Researcher: An arginine projects from a helix of our target, a flavodoxin-like fold domain-containing protein from Odoribacteraceae, and both helices of a 66-residue minibinder close around it.

The target sequence is: MHTSFKDKDGVRSKHLIILAHPDPESLSVAYKDEVVKLTQKAGSEAIVRDLYNIGFHPVLSGEDFAAFKEGKVPADIKLEQDYIRCADLITFIYPIWWAGMPAMMKGYIDRVFSRGFAYDIVGLGEIKKLLTGKRVVVLNNFGMTYDEYEQSGMLDALKRTSDTGIFEFCGMEVEAHHFFGRMDKASREECCGHVRMLGFLYEKFLPAR

The starting binder is: GLSPRERDKRRRYRALKRKEDRVDGAAQKVAGALGGMDDEEADRVIEKFRRAKQKILARKERVKRE

Co-folded model of the target and the binder:
Amino acid sequence: MHTSFKDKDGVRSKHLIILAHPDPESLSVAYKDEVVKLTQKAGSEAIVRDLYNIGFHPVLSGEDFAAFKEGKVPADIKLEQDYIRCADLITFIYPIWWAGMPAMMKGYIDRVFSRGFAYDIVGLGEIKKLLTGKRVVVLNNFGMTYDEYEQSGMLDALKRTSDTGIFEFCGMEVEAHHFFGRMDKASREECCGHVRMLGFLYEKFLPAR
Amino acid sequence: GLSPRERDKRRRYRALKRKEDRVDGAAQKVAGALGGMDDEEADRVIEKFRRAKQKILARKERVKRE
């Protein structure tokens, strides 16, 4: 059976956008703004979690482990988990720093994608995937060209560590992973082109009315 | 467990997903250049990617229903 996620009360589907960049003038923030516009034009609700702006605490601590052992979830983690539970589509927006996620985004994963919420271990060590039905889009930018990253195998490596190793491990479906190469010096024309291509990328999830 | 038929269905679905990803990758390579095109030319380029992707999505849906 093929069904779209919907809120039971007729509320439009929810698109959660999780952003990690410290500079409000960054290309990452510009892409977040466009994704919000595309979401709203499609009649869907956009919810933005700007991790740097909200001051998300990215370090998984002994206090977190102690809470989980008591069957509790720290309030800041639970809030983010609630946003994820309600979302049909989740977009992660972050630059590639040192061949991976920024510490802020990785810390979000470490703390929020906890056992019992994102996955569980049952029986004799079997992994249970708890986020099935969630659809994911990943938007990255980096300074090298797309072709350089592709030829070096870096694009594949990034997909394995995020798409396969995190999202699909938890049962999510990565619908697309878009890489914006050489964006440090992008002209206005180049940015407009990328913005237009985002419209194409999201047509699958955000069809015209 | 998965039967041999279900394993084959999953393999074909994953192969189609990889084809879909290659279309998105090709689109990513020309994205910056769209900004230098007039609207009609940019629309023609995007339409080619849209058609290729729609064919793959239709095939994925047929496999899913098997």

What surrounds that arginine?

Modeller: It is the target's R196, and it borders a nonpolar patch formed by M197 and F200, with the charged E203 and K204 further along the helix. The structures are computed, and every effect on binding comes from a prediction model's assessment of the interface, not from measurement. Each trial is compared with the best design so far, which we call the reference.

Researcher: The first trial is A31S. The binder's alanine rests against the target's H194 and M197. What does adding a hydroxyl do?

Modeller: It is expected to hurt. The model cannot place this variant reliably, but a hydroxyl may be costly to bury beside methionine without a hydrogen-bond partner.

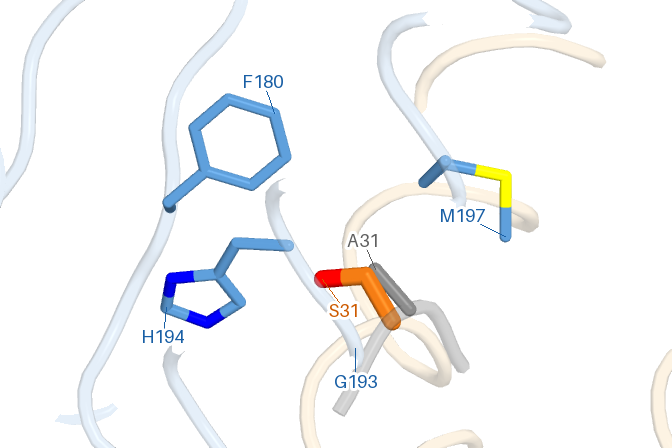
Binder mutation A31S near target H194 and M197, with the old side chain gray, the new one orange and target residues blue. Dashes in these pictures mark polar contacts in a single prediction; the text counts only contacts that most of the models share.

Researcher: And G25F, where the binder's glycine only grazes target Y146?

Modeller: That ranks lower, with no dependable bound arrangement. Aromatic rings can stack, but there may be too little room for one here.

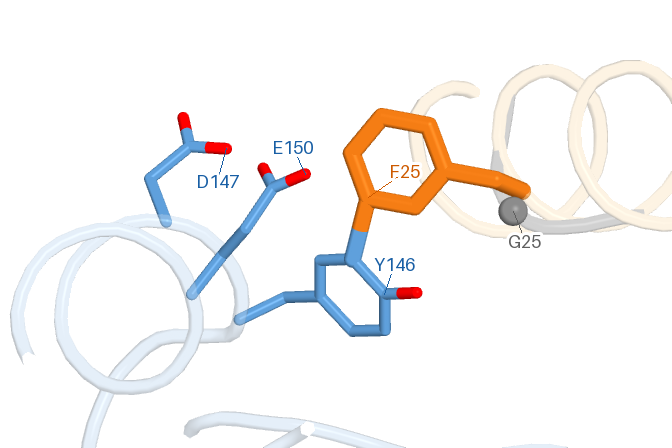
G25F beside target Y146, D147 and E150.

Researcher: Next come G25Y, D39W and R50N together. Besides that glycine, they replace D39, which forms a salt bridge and a backbone hydrogen bond with target R196, and R50, which lies on target F200 and pairs with E203.

Modeller: By the model, this variant is far less likely to bind, and its position is uncertain. Removing charge partners is a plausible cause, though another ring at position 25 could contribute.

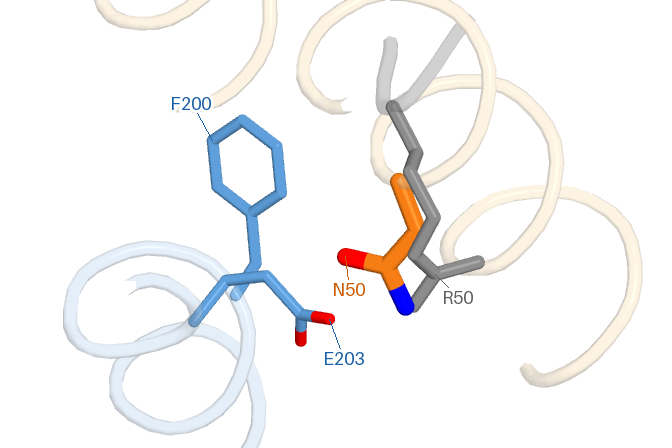
R50N with target F200 and E203.

Researcher: What about E20Y, K60Y and E61N? Binder E20 forms a salt bridge with target K204, K60 sits near that same positive charge, and E61 brushes target H2.

Modeller: The combination ranks far lower and yields no trustworthy complex. Losing the E20 attraction may outweigh any relief of repulsion between the lysines, but the effects cannot be separated.

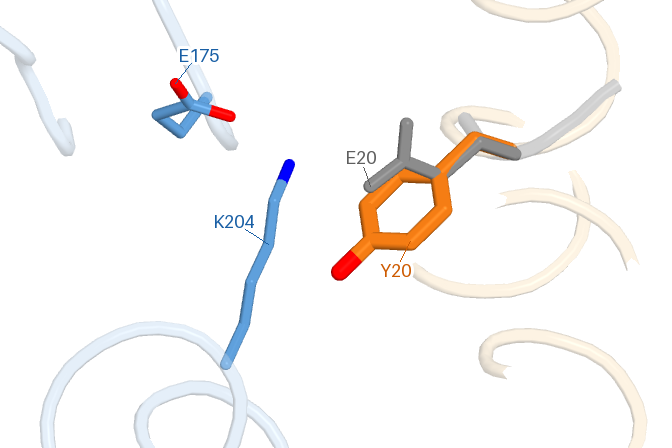
E20Y laid onto the reference's pose, near target E175 and K204.

Researcher: Consider Q28H with I46F. Binder Q28 contacts target Y146 and H178 and hydrogen-bonds to the backbone of F179, while I46 lies against target R196 and F200.

Modeller: The pair is expected to hurt. H28 keeps the side-chain neighbors and adds target F180, but its hydrogen bond goes to H178 instead of F179. F46 meets target M197 and F200. Elsewhere, binder Y13 gains a hydrogen bond to target E173, binder A31 leaves H194 and M197 for G193, and binder L34 loses M197. The rings seem to push the first helix out of its seat.

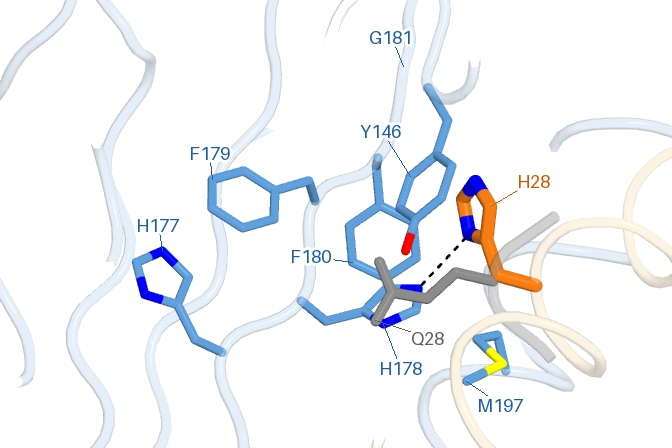
Q28H among target Y146, H178, F179 and F180.

Researcher: How do K29L, A31T and A42E fare? Binder K29 lies on target Y146 and pairs with D147 and E150, A31 meets target H194 and M197, and A42 touches target R196.

Modeller: They rank far lower, and the model finds no convincing placement. Leucine cannot keep the salt bridges, and branched threonine may crowd the alanine's site.

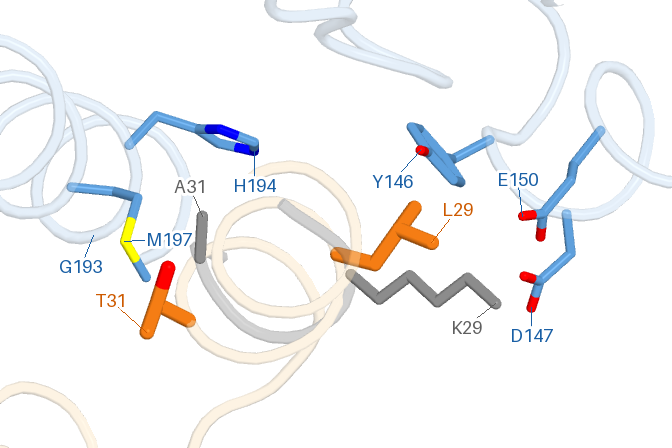
K29L and A31T laid onto the reference's pose, with target Y146, D147, E150, H194 and M197.

Researcher: Then D21Y, L34F and L57V. Binder D21 has no consistent partner, L34 rests on target R196 and M197, and L57 on target K204.

Modeller: These are expected to hurt greatly. Without a reliable structure, I can only suggest that reshaping the leucines spoils their fit.

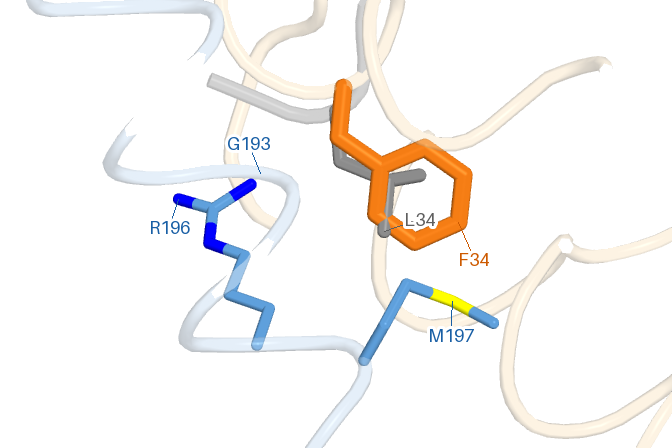
L34F beside target G193, R196 and M197.

Researcher: What of K17Y alone? That binder lysine hydrogen-bonds to the backbone of target E175.

Modeller: It ranks about the same, so the reference stays. Y17 just skims target V174, while binder D21 gains a salt bridge with target K159. Either the original bond matters little or the new pairing compensates.

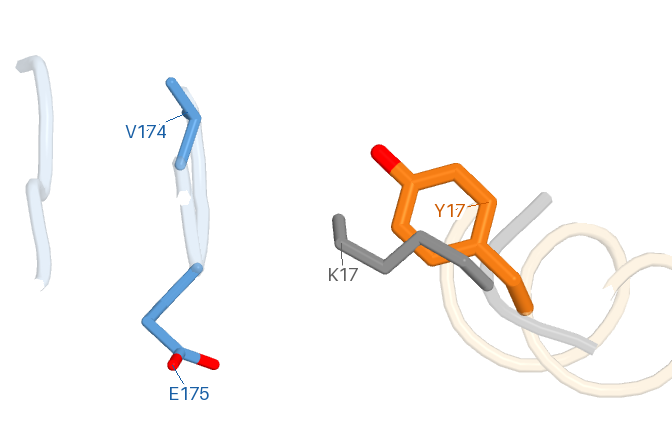
K17Y next to target V174 and E175.

Researcher: L34E puts an acid where the binder's leucine meets target R196 and M197. What happens?

Modeller: Binding becomes less likely, by the model, and no clear pose emerges. Glutamate could in principle pair with arginine, but nonpolar cover for M197 probably matters more here.

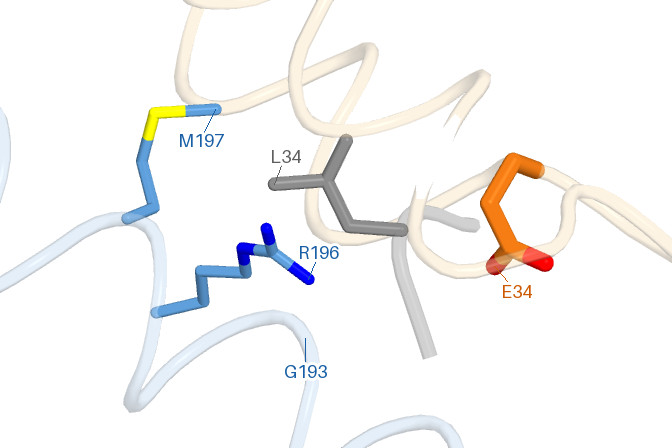
L34E laid onto the reference's pose, with target G193, R196 and M197.

Researcher: Now D24N, Q28T and K53R. Binder D24 lightly touches target F200 and L201, Q28 has its bond to target F179 beside Y146 and H178, and K53 lies on target F200.

Modeller: This design ranks higher and becomes the reference, carrying all three mutations forward. N24 settles against target H178 and L201. T28 keeps the F179 backbone bond and contacts F180, while R53 stays on F200 and hydrogen-bonds to the backbone of F200 and L201. Binder D21 also pairs with target K159, although the links from K17 to target E175 and from K29 to target E150 disappear. Removing a charge beside leucine and adding backbone bonds could both help, but no mutation is isolated.

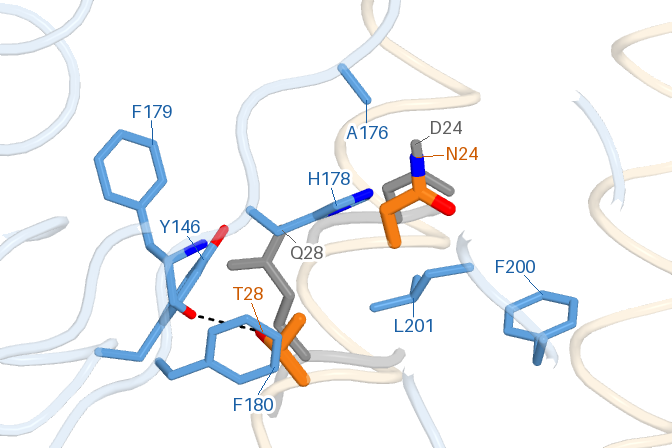
Q28T and D24N with target H178, F179, F180 and L201.

Researcher: From there, what do G25L, K29R and A31L do? Binder G25 grazes target Y146, K29 contacts Y146 and pairs with D147, and A31 still meets target H194 and M197.

Modeller: They make binding far less likely, by the model, leaving the placement unresolved. Leucines at two small, target-facing positions probably prevent close approach.

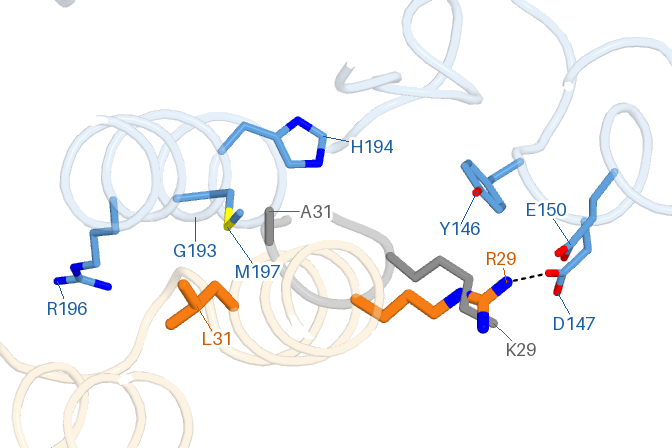
A31L and K29R near target Y146, D147, H194 and M197.

Researcher: And E20D with A31V? One shortens the binder's partner for target K204, and the other enlarges the alanine against target H194 and M197.

Modeller: That ranks far lower. D20 keeps the salt bridge, but V31 sits on G193 and H194, away from M197. Binder N24 loses target L201, and T28 trades target F179 and F180 for Y146 and H178. Valine may be levering the helix aside, though the shorter acid could also pull on it.

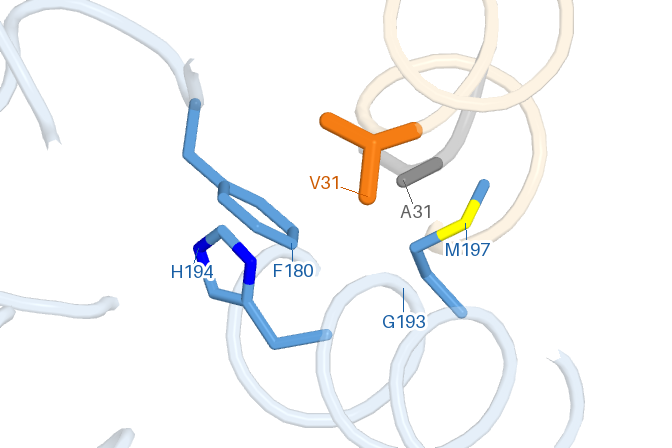
A31V with target F180, G193, H194 and M197.

Researcher: Take N24I, A31N and G32W. Binder N24 contacts target H178 and L201, A31 has its usual site, and G32 lightly touches target E189, E190, G193 and H194.

Modeller: They are expected to hurt badly. The binder shifts: I24 meets target A176, N31 makes only glancing contact, and W32 lies on target G181, R182 and M183. The salt bridges to target K204 and K159 go, as does the F179 backbone bond. Accommodating the larger residues apparently costs the original alignment.

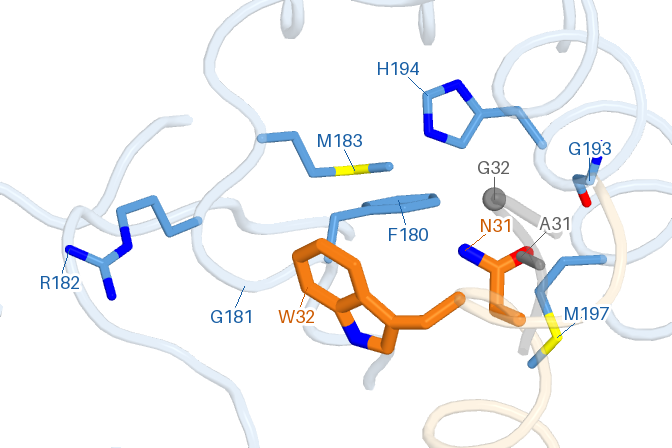
G32W and A31N near target G181, R182, M183, H194 and M197.

Researcher: What about D43H, at a binder aspartate that forms a salt bridge with target R196?

Modeller: This single mutation ranks far lower, with no credible docked position. Histidine is mostly neutral and bulkier, which suggests that R196 needs a compact negative partner here, even with binder D39 still present.

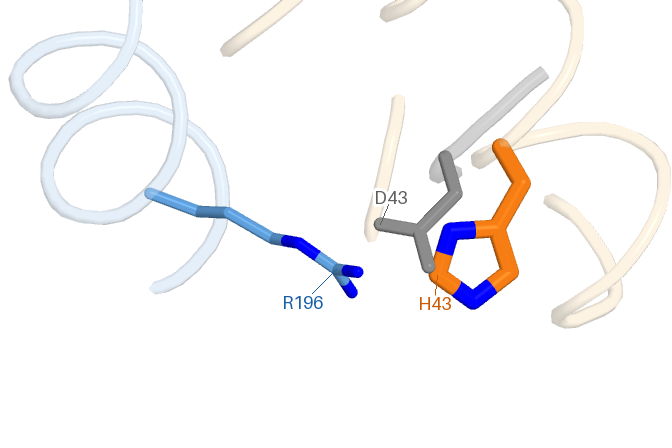
D43H laid onto the reference's pose, beside target R196.

Researcher: R22K and Q54N change binder residues with no persistent target contact. How do they compare?

Modeller: The design is more likely to bind, by the model, and both mutations join the reference. Neither new residue engages the target consistently, so the contacts do not explain the gain.

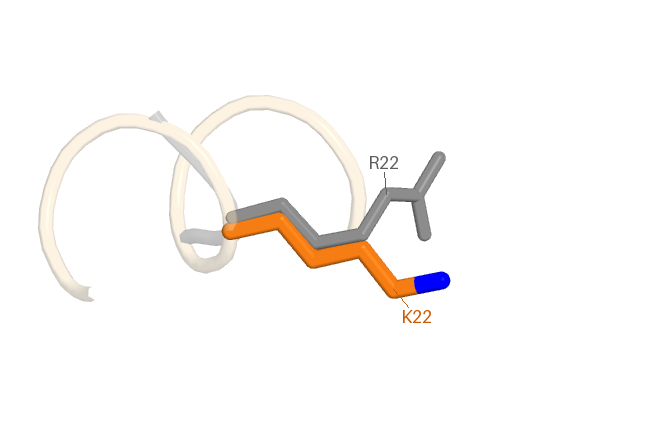
R22K, with no target residue close enough to draw.

Researcher: And A33K, another binder position without a regular partner?

Modeller: It is expected to help and is carried forward too. K33 has no stable target contact either, leaving the reason unclear.

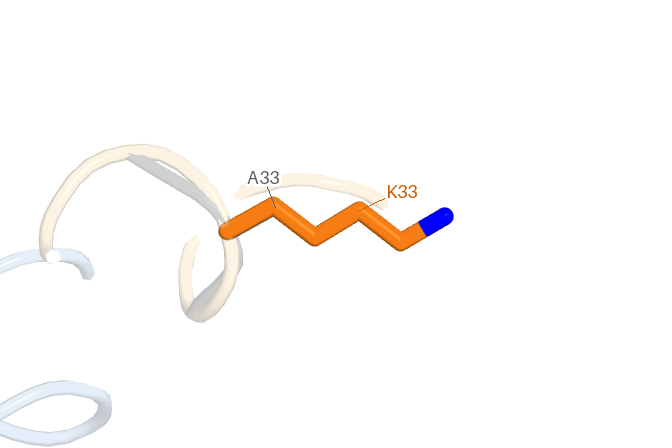
A33K, with no target residue within drawing range.

Researcher: Next is K29F with A31L. In this reference, binder K29 lies against target Y146 and D147, pairing with the latter, and A31 nestles among target F180, H194 and M197.

Modeller: The variant ranks far lower and cannot be placed with confidence. Phenylalanine gives up the charge pair, and leucine probably overfills the alanine's space.

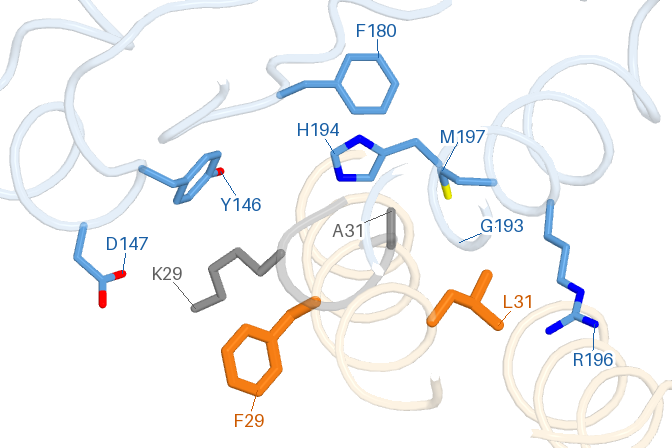
A31L and K29F with target Y146, D147, F180, H194 and M197.

Researcher: What of R53L, L57G and E61W? Binder R53 contacts target F200 and L201 and bonds to their backbone, L57 rests on target K204, and E61 has no steady partner.

Modeller: By the model, binding is far less likely. L53 touches F200 and K204, but its side chain cannot hydrogen-bond, and neither G57 nor W61 holds a contact. Binder N24 loses target L201, and T28 loses its F179 bond. Lost anchoring and glycine's tendency to loosen helices may both contribute.

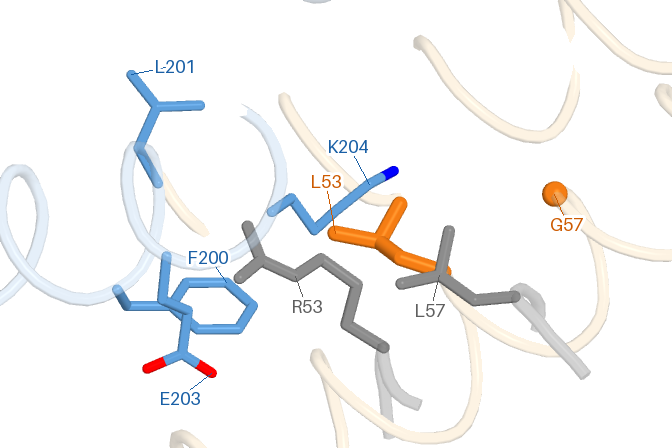
R53L and L57G beside target F200, L201, E203 and K204.

Researcher: Which design is best overall?

Modeller: The one carrying R22K, D24N, Q28T, A33K, K53R and Q54N. It ranks far higher than the start, and its interface is predicted with confidence.

Its sequence is: GLSPRERDKRRRYRALKRKEDKVNGAATKVAGKLGGMDDEEADRVIEKFRRARNKILARKERVKRE

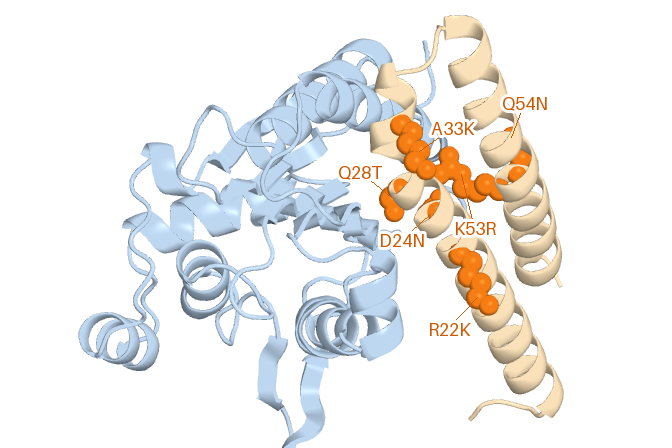
The final complex, with the target pale blue, the binder pale orange and side chains that differ from the start as orange spheres.

Researcher: So what does this target want from a binder?

Modeller: The predictions favor a close nonpolar fit bordered by matching charges. Binder A27, A31, L34, I46 and F49 cover the target's M197 and F200 patch. Single mutations support alanine at 31, leucine at 34 and aspartate at 43, which joins D39 in pairing with target R196. Binder E20, K29 and R50 complement target K204, D147 and E203, respectively, though they change only in combinations.

The predictions also favor hydrogen-bond donors that reach the target's backbone, T28 to F179 and R53 to F200 and L201, along with neutral N24 beside target L201. That evidence belongs to the three as a group.

What they disfavor is bulk at binder position 25, larger or polar replacements for A31, an acid at 34, and loss of the acid at 43. Extra contacts seem to be worth little if they pull the first helix away from the target's F179 and M197.